User: What surface does this nanobody cover on its target, a DUF59 domain-containing protein from Nitrososphaerota?

Target: MDKEKVLDQIWENLSYVIDPEVGVSILDLNLVQKLELSDDGTVNIEVRMTTPACPAMLAYQLANDVVEALKKVPEVKKINFKLLDHYMADQINEAIKESLEEKPA

Starting nanobody: QVQLAETGGGLVQPGGARTLSCAASESLFSMVIVGWYRQAPGKPRELVAEIFNDGATLYGDSLKGRFTISRDNAANTVNLQMNNLAPEDTALYYCNALSRRGGKYHSYWGQGTQVTVSS

Backbone model:
Amino acid sequence: MDKEKVLDQIWENLSYVIDPEVGVSILDLNLVQKLELSDDGTVNIEVRMTTPACPAMLAYQLANDVVEALKKVPEVKKINFKLLDHYMADQINEAIKESLEEKPA
Amino acid sequence: QVQLAETGGGLVQPGGARTLSCAASESLFSMVIVGWYRQAPGKPRELVAEIFNDGATLYGDSLKGRFTISRDNAANTVNLQMNNLAPEDTALYYCNALSRRGGKYHSYWGQGTQVTVSS
């Protein structure tokens, strides 16, 4: 694959993901802490929250929106997602596993 | 569509206690997160408490210790025990449930129940 072109598409899709607490793109807030694309189509991504105590409902929404944005890129075959900087990060990361295994709608 | 109904609101004297209950038309056990929120007039809605289907809880920063969220699977309710109530706790209290269905997440809100702490 052309990794640079695929990474550009990934970043473009992520630019539309909105932090539901702040109301602006997660890219404008620098919330993506790690983004790596492997030749086999595996994406490793880590996203932080702006505050550790924000409602877990909103953190789950954000995590799910990131995963769905990545799924829209055909070259992305597997997603390893990790939410950082939230009191309930372990629970949210566990809950998002089902979304990581589902096909795009 | 999931229907949520809050009960248990009303007038309470300062220092009093009250239990709010959120009932649902579908199993609350199947929800990813169920929570209680509140909104006082002229203020933004704020988190009071959340409970995950595994029983883990998160409380709003200023509310921990006085309020307890719990699940009653037999009654299919999520309850909020409020102790040592003060006038600043006066608000419309809402139940929220977050489900995952058909590859998407859905958020459901009740109509709210008013808690008024009189001086």

Advisor: It covers two helical stretches, around target Tyr60 and Gln91, and the loops leading into them. Numbering is sequential along each chain, not an antibody scheme. All structures and outcomes here are computed, and none is measured.

User: The first step changes nanobody aspartate 54 to isoleucine, in CDR2. The aspartate only grazes target Gln91. What happens?

Advisor: Predicted binding is greatly reduced, and the model finds no reliable pose. Despite its faint contact, this position may need a small or polar side chain.

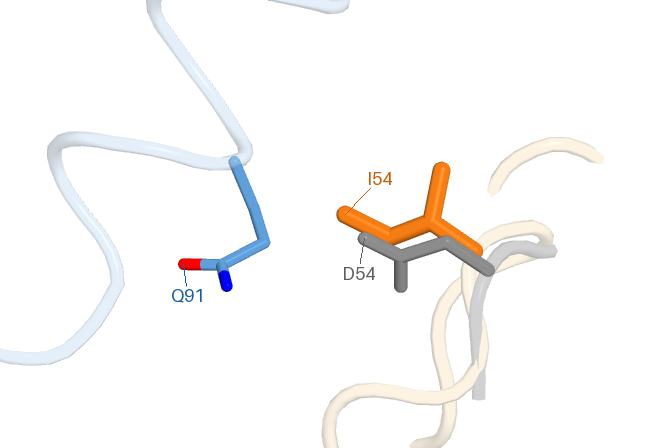
Aspartate 54 to isoleucine, overlaid on the earlier pose near target Gln91, with the old side chain gray, the new orange and the target blue. The close-ups each come from a single predicted structure, whose polar contacts are dashed; a bond that most other predictions lack is treated as absent in the text.

User: What about aspartate 54 to tryptophan with alanine 56 to isoleucine? Nanobody Ala56, also in CDR2, rests on target Gln91.

Advisor: The pair ranks far lower, with no trustworthy pose. Added bulk could crowd the target helix, but either substitution might be responsible.

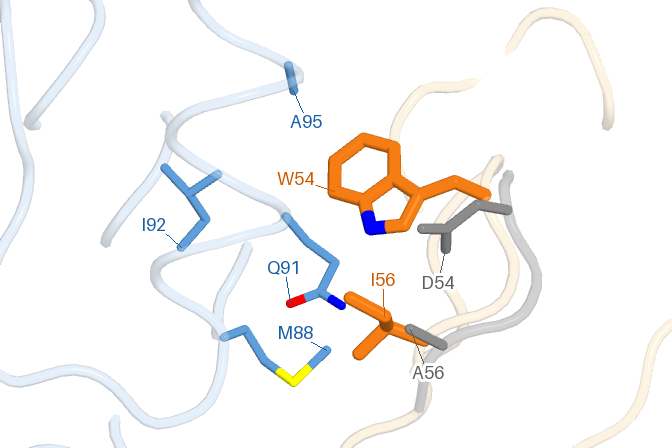
Aspartate 54 to tryptophan and alanine 56 to isoleucine, overlaid on the earlier pose near target Met88, Gln91 and Ile92.

User: And valine 32 to phenylalanine with aspartate 54 to glutamine? Val32, in CDR1, lies against target Tyr60.

Advisor: This variant is much less likely to bind, by the model, and its placement is uncertain. Both side chains grow, so either may fit poorly.

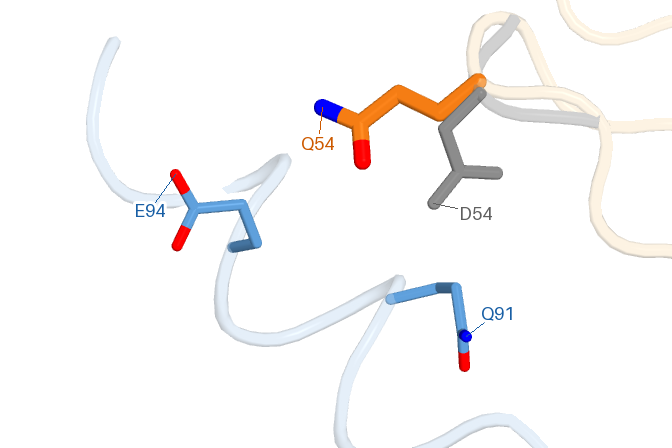
Aspartate 54 to glutamine, overlaid on the earlier pose near target Gln91 and Glu94.

User: Next come alanine 56 to isoleucine and asparagine 96 to valine. Asn96, in CDR3, brushes target Met57.

Advisor: The predicted effect is strongly negative, with no dependable pose. Both variants carrying Ile56 fare badly, hinting at limited room, though neither isolates it.

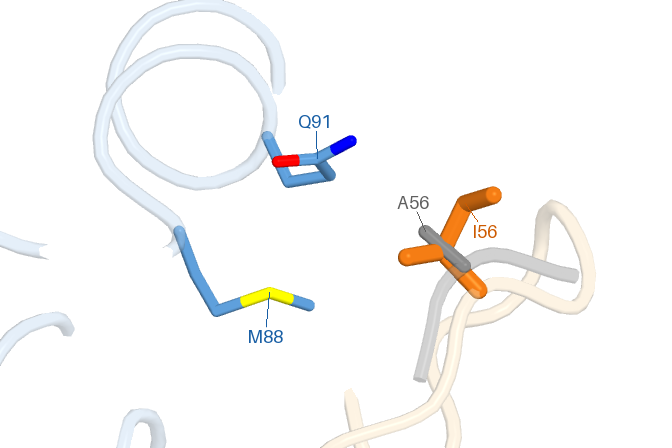
Alanine 56 to isoleucine beside target Met88 and Gln91.

User: How does leucine 58 to methionine do? This CDR2 leucine sits against target Tyr87 and Met88.

Advisor: Predicted binding is improved, making this the incumbent, the best design so far. Met58 keeps target Met88 and trades Tyr87 for Ala53 and His86, while nanobody Trp109 loses contact with target Met57. The flexible, unbranched chain probably fits better between the two target loops.

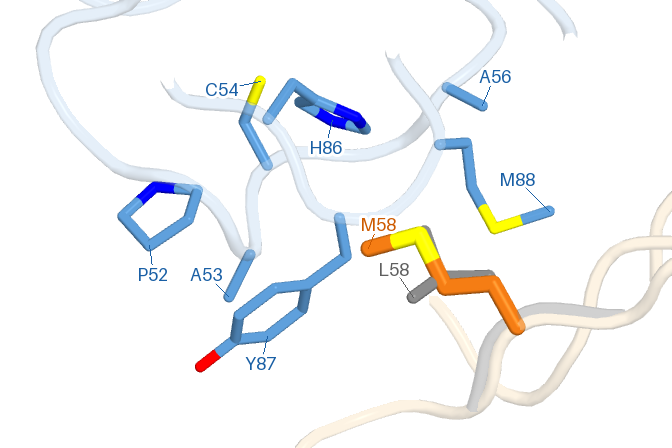
Leucine 58 to methionine among target Ala53, His86, Tyr87 and Met88.

User: On that incumbent, what about phenylalanine 52 to valine with threonine 57 to proline, both in CDR2? Phe52 contacts target Ala56, Met88, Gln91 and Ile92; Thr57 skims target Met88.

Advisor: It ranks far lower, and no convincing pose emerges. Valine may leave the ring's space unfilled, or proline may distort the backbone.

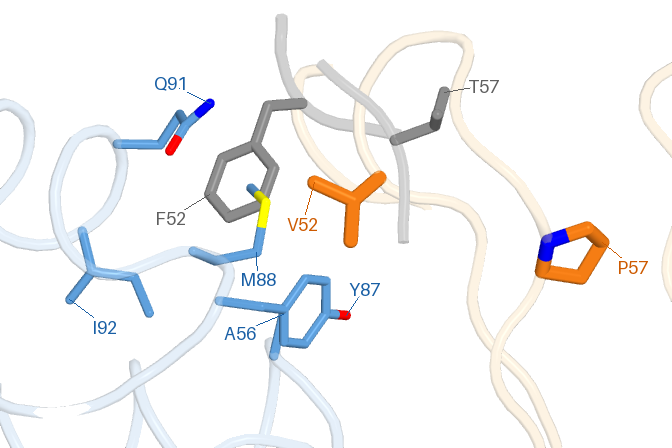
Phenylalanine 52 to valine and threonine 57 to proline near target Ala56, Met88 and Ile92.

User: And glutamate 50 to valine? This CDR2 glutamate touches target Pro55 and Ala56 and hydrogen-bonds to the backbone of target Ala56 and Met57.

Advisor: The model predicts much weaker binding and cannot settle on a pose. A carboxylate suits the free backbone NH groups at the start of a helix, and valine cannot accept those bonds, which likely explains the loss.

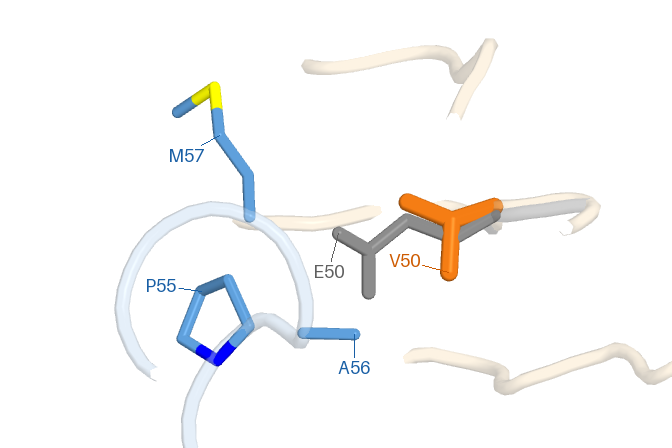
Glutamate 50 to valine, overlaid on the earlier pose near target Pro55, Ala56 and Met57.

User: Now take valine 32 to isoleucine with tyrosine 105 to leucine. Val32 meets target Tyr60; Tyr105, in CDR3, meets target Gln61, Asn64 and Asp65, hydrogen-bonding to the last.

Advisor: This design ranks higher and becomes the incumbent. Ile32 stays on target Tyr60, and Leu105 gives up Asp65 but reaches Tyr60 alongside Gln61 and Asn64. Nanobody Trp109 regains target Met57, and nanobody Arg100 rearranges its contacts. Closer nonpolar packing around the target tyrosine may help, though neither substitution can be credited alone.

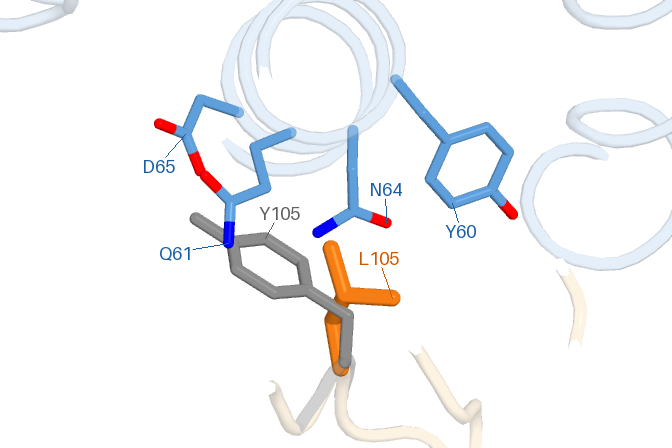
Tyrosine 105 to leucine beside target Tyr60, Gln61, Asn64 and Asp65.

User: What of isoleucine 33 to valine, in CDR1? The isoleucine leans on target Ala56.

Advisor: Predicted binding is sharply reduced, leaving no reliable pose. Only a methyl group is removed, which suggests that the fit against this small target residue must be close.

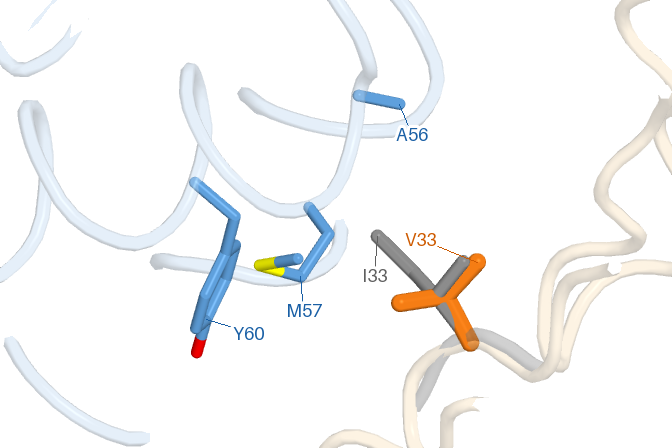
Isoleucine 33 to valine, overlaid on the earlier pose near target Ala56, Met57 and Tyr60.

User: What does glutamate 50 to arginine do, given the glutamate's bonds to the target backbone?

Advisor: It ranks far lower, with the pose unresolved. Arginine is longer, positive and a hydrogen-bond donor. Like valine, it probably fails to supply the acceptor this site needs.

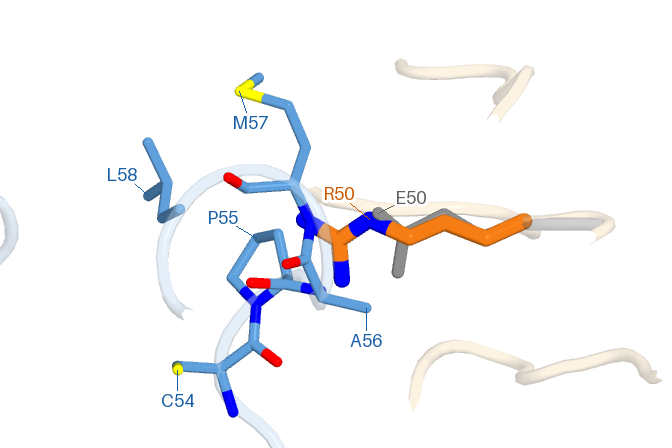
Glutamate 50 to arginine, overlaid on the earlier pose near target Pro55, Ala56 and Met57.

User: Consider leucine 98 to methionine with arginine 100 to tryptophan, in CDR3. Leu98 contacts target Met57 and Tyr60. Arg100 hydrogen-bonds to target Tyr60 and Asn64, touches Glu98 and Ser99, and forms a salt bridge with Glu102.

Advisor: The predicted effect is heavily negative. Met98 keeps the leucine's partners, while Trp100 merely rests on target Asn64 and Ser99. Losing the arginine's polar bonds may outweigh some new packing elsewhere, but the methionine could contribute too.

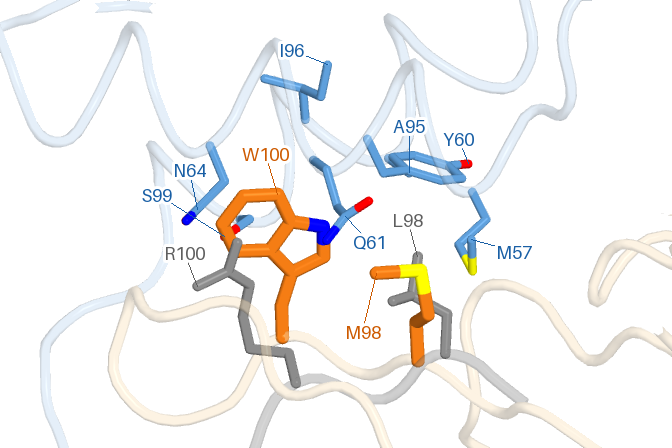
Leucine 98 to methionine and arginine 100 to tryptophan near target Met57, Tyr60, Asn64 and Ser99.

User: And phenylalanine 52 to serine with arginine 100 to tyrosine, replacing the ring over target Ile92 and the arginine bonded to target Asn64?

Advisor: The design is predicted to bind far more weakly. Ser52 retains only target Met88, and Tyr100 lies on target Ala95, Ile96 and Ser99. Nanobody Glu50 also loses its bond to the target Met57 backbone, gaining one to Tyr87. Two anchors seem to be weakened at once.

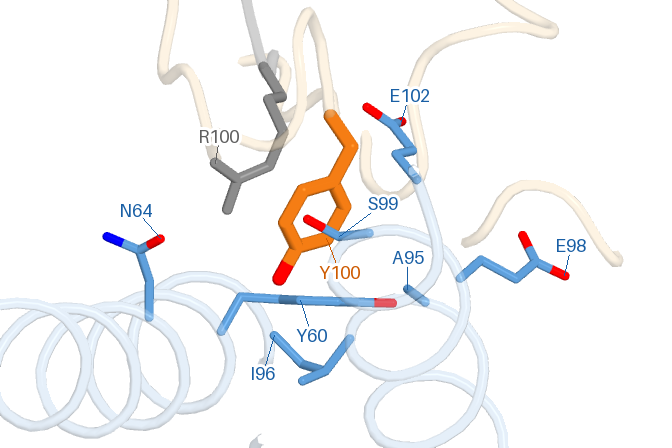
Arginine 100 to tyrosine near target Ala95, Ile96 and Ser99.

User: What about phenylalanine 52 to tyrosine, at that same ring, with glycine 103 to methionine? Gly103, in CDR3, hardly reaches target Glu102.

Advisor: It ranks far lower and lacks a credible pose. The hydroxyl may not suit a largely nonpolar patch, or the loop may need glycine's flexibility.

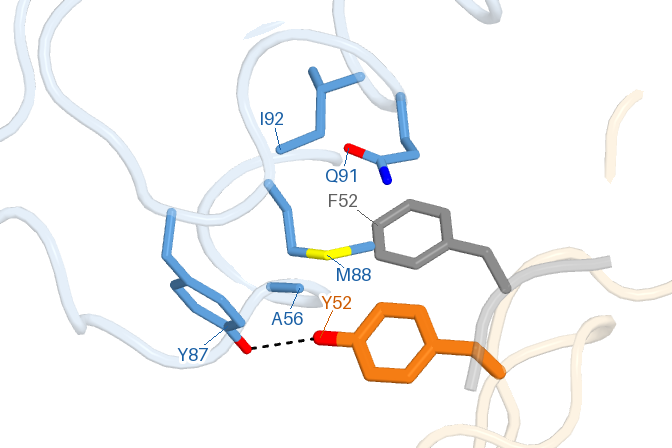
Phenylalanine 52 to tyrosine among target Ala56, Met88, Gln91 and Ile92.

User: And arginine 100 to glutamate with glycine 103 to leucine? Both original residues lie by target Glu102.

Advisor: By the model, binding is much less likely, and no firm pose appears. A negative charge could be repelled by the target's glutamates, although losing the glycine is another possible cause.

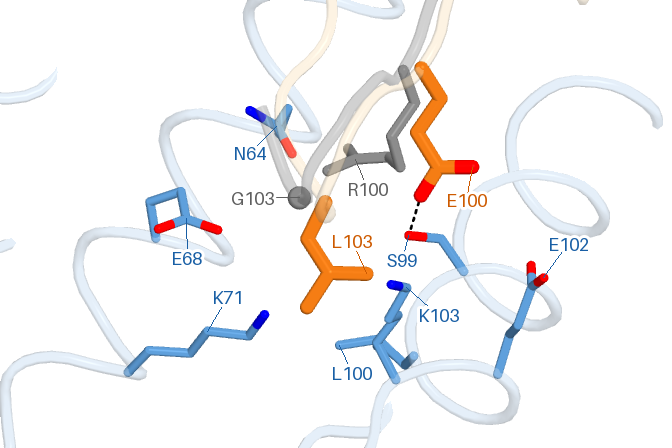
Arginine 100 to glutamate and glycine 103 to leucine near target Asn64, Glu68 and Glu102.

User: How about serine 99 to tyrosine with lysine 104 to glutamate? Neither CDR3 residue consistently touches the target.

Advisor: Predicted binding is improved, and this becomes the incumbent. Neither new side chain makes steady contact either. Nanobody Asn96 now rests on target Met57, while Arg100 loses its salt bridge to target Glu102. These contacts do not explain the gain; an effect on loop shape is possible.

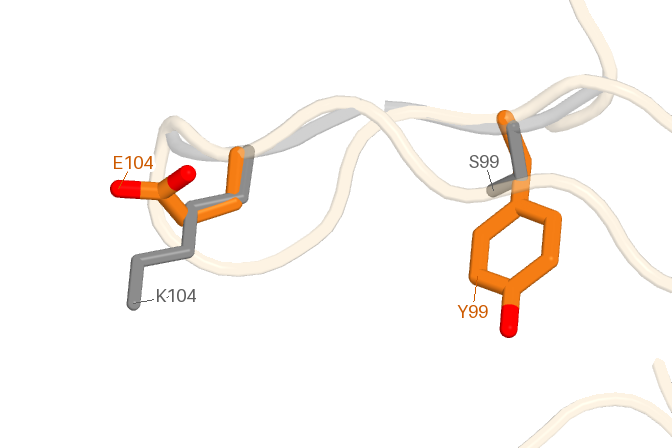
Serine 99 to tyrosine and lysine 104 to glutamate, with no target residue near enough to draw.

User: Then asparagine 96 to tyrosine with serine 107 to aspartate, in CDR3? Asn96 contacts target Met57, and Ser107 grazes target Met57 and Gln61.

Advisor: This pair ranks lower. Tyr96 still meets target Met57, as nanobody Tyr37 now does, and Asp107 only brushes target Gln61. The contacts offer no clear reason.

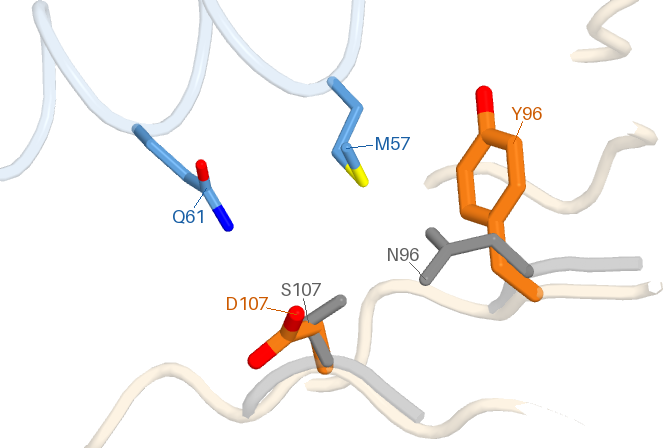
Asparagine 96 to tyrosine and serine 107 to aspartate near target Met57 and Gln61.

User: And aspartate 54 to threonine, where the aspartate skims target Gln91?

Advisor: Predicted binding is essentially unchanged, so the incumbent stays. Thr54 hydrogen-bonds to target Gln91 without evident benefit. Given the earlier isoleucine, tryptophan and glutamine variants, the position seems to tolerate small polar residues without requiring a charge.

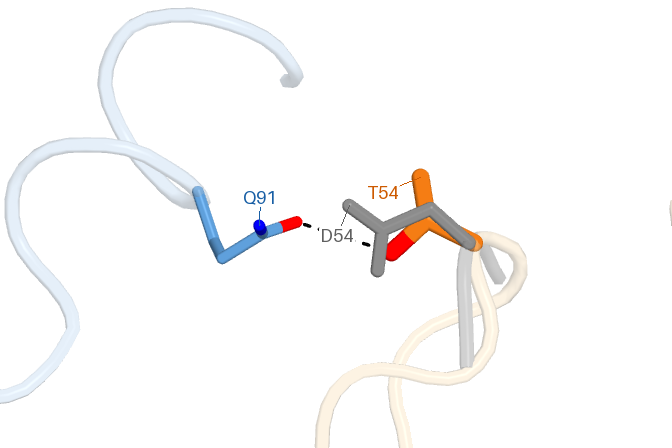
Aspartate 54 to threonine beside target Gln91.

User: Which design is best overall?

Advisor: The incumbent carrying Ile32, Met58, Tyr99, Glu104 and Leu105. It ranks far higher than the start, with a confidently predicted interface.

Final nanobody: QVQLAETGGGLVQPGGARTLSCAASESLFSMIIVGWYRQAPGKPRELVAEIFNDGATMYGDSLKGRFTISRDNAANTVNLQMNNLAPEDTALYYCNALYRRGGELHSYWGQGTQVTVSS

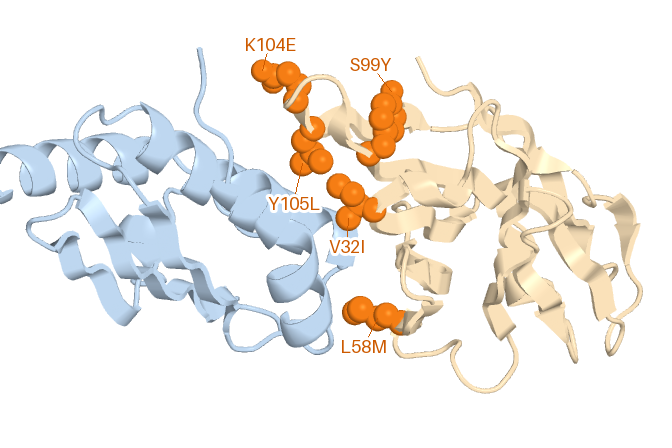
The final complex, with the target pale blue, the nanobody pale orange and the changed side chains as orange spheres.

User: What does this target want from a binder?

Advisor: The predictions favor an acceptor, nanobody Glu50, for the backbone of target Ala56 and Met57, with nanobody Ile33 fitted closely against that alanine. They favor methionine at nanobody position 58, between the target loops. Framework Tyr37 and Leu47 cover target Pro55, and Trp109 meets target Met57.

Evidence from paired substitutions also favors nanobody Phe52 over target Met88 and Ile92, aliphatic Ile32, Leu98 and Leu105 around target Tyr60, and Arg100 hydrogen-bonding to target Tyr60 and Asn64. Nanobody Tyr99 and Glu104 are favored together, for unclear reasons.

The predictions argue against replacing nanobody Glu50, shortening Ile33 or putting a large nonpolar residue at 54. Less certainly, they discourage replacing Phe52 or Arg100 and adding bulk at nanobody positions 56 and 103.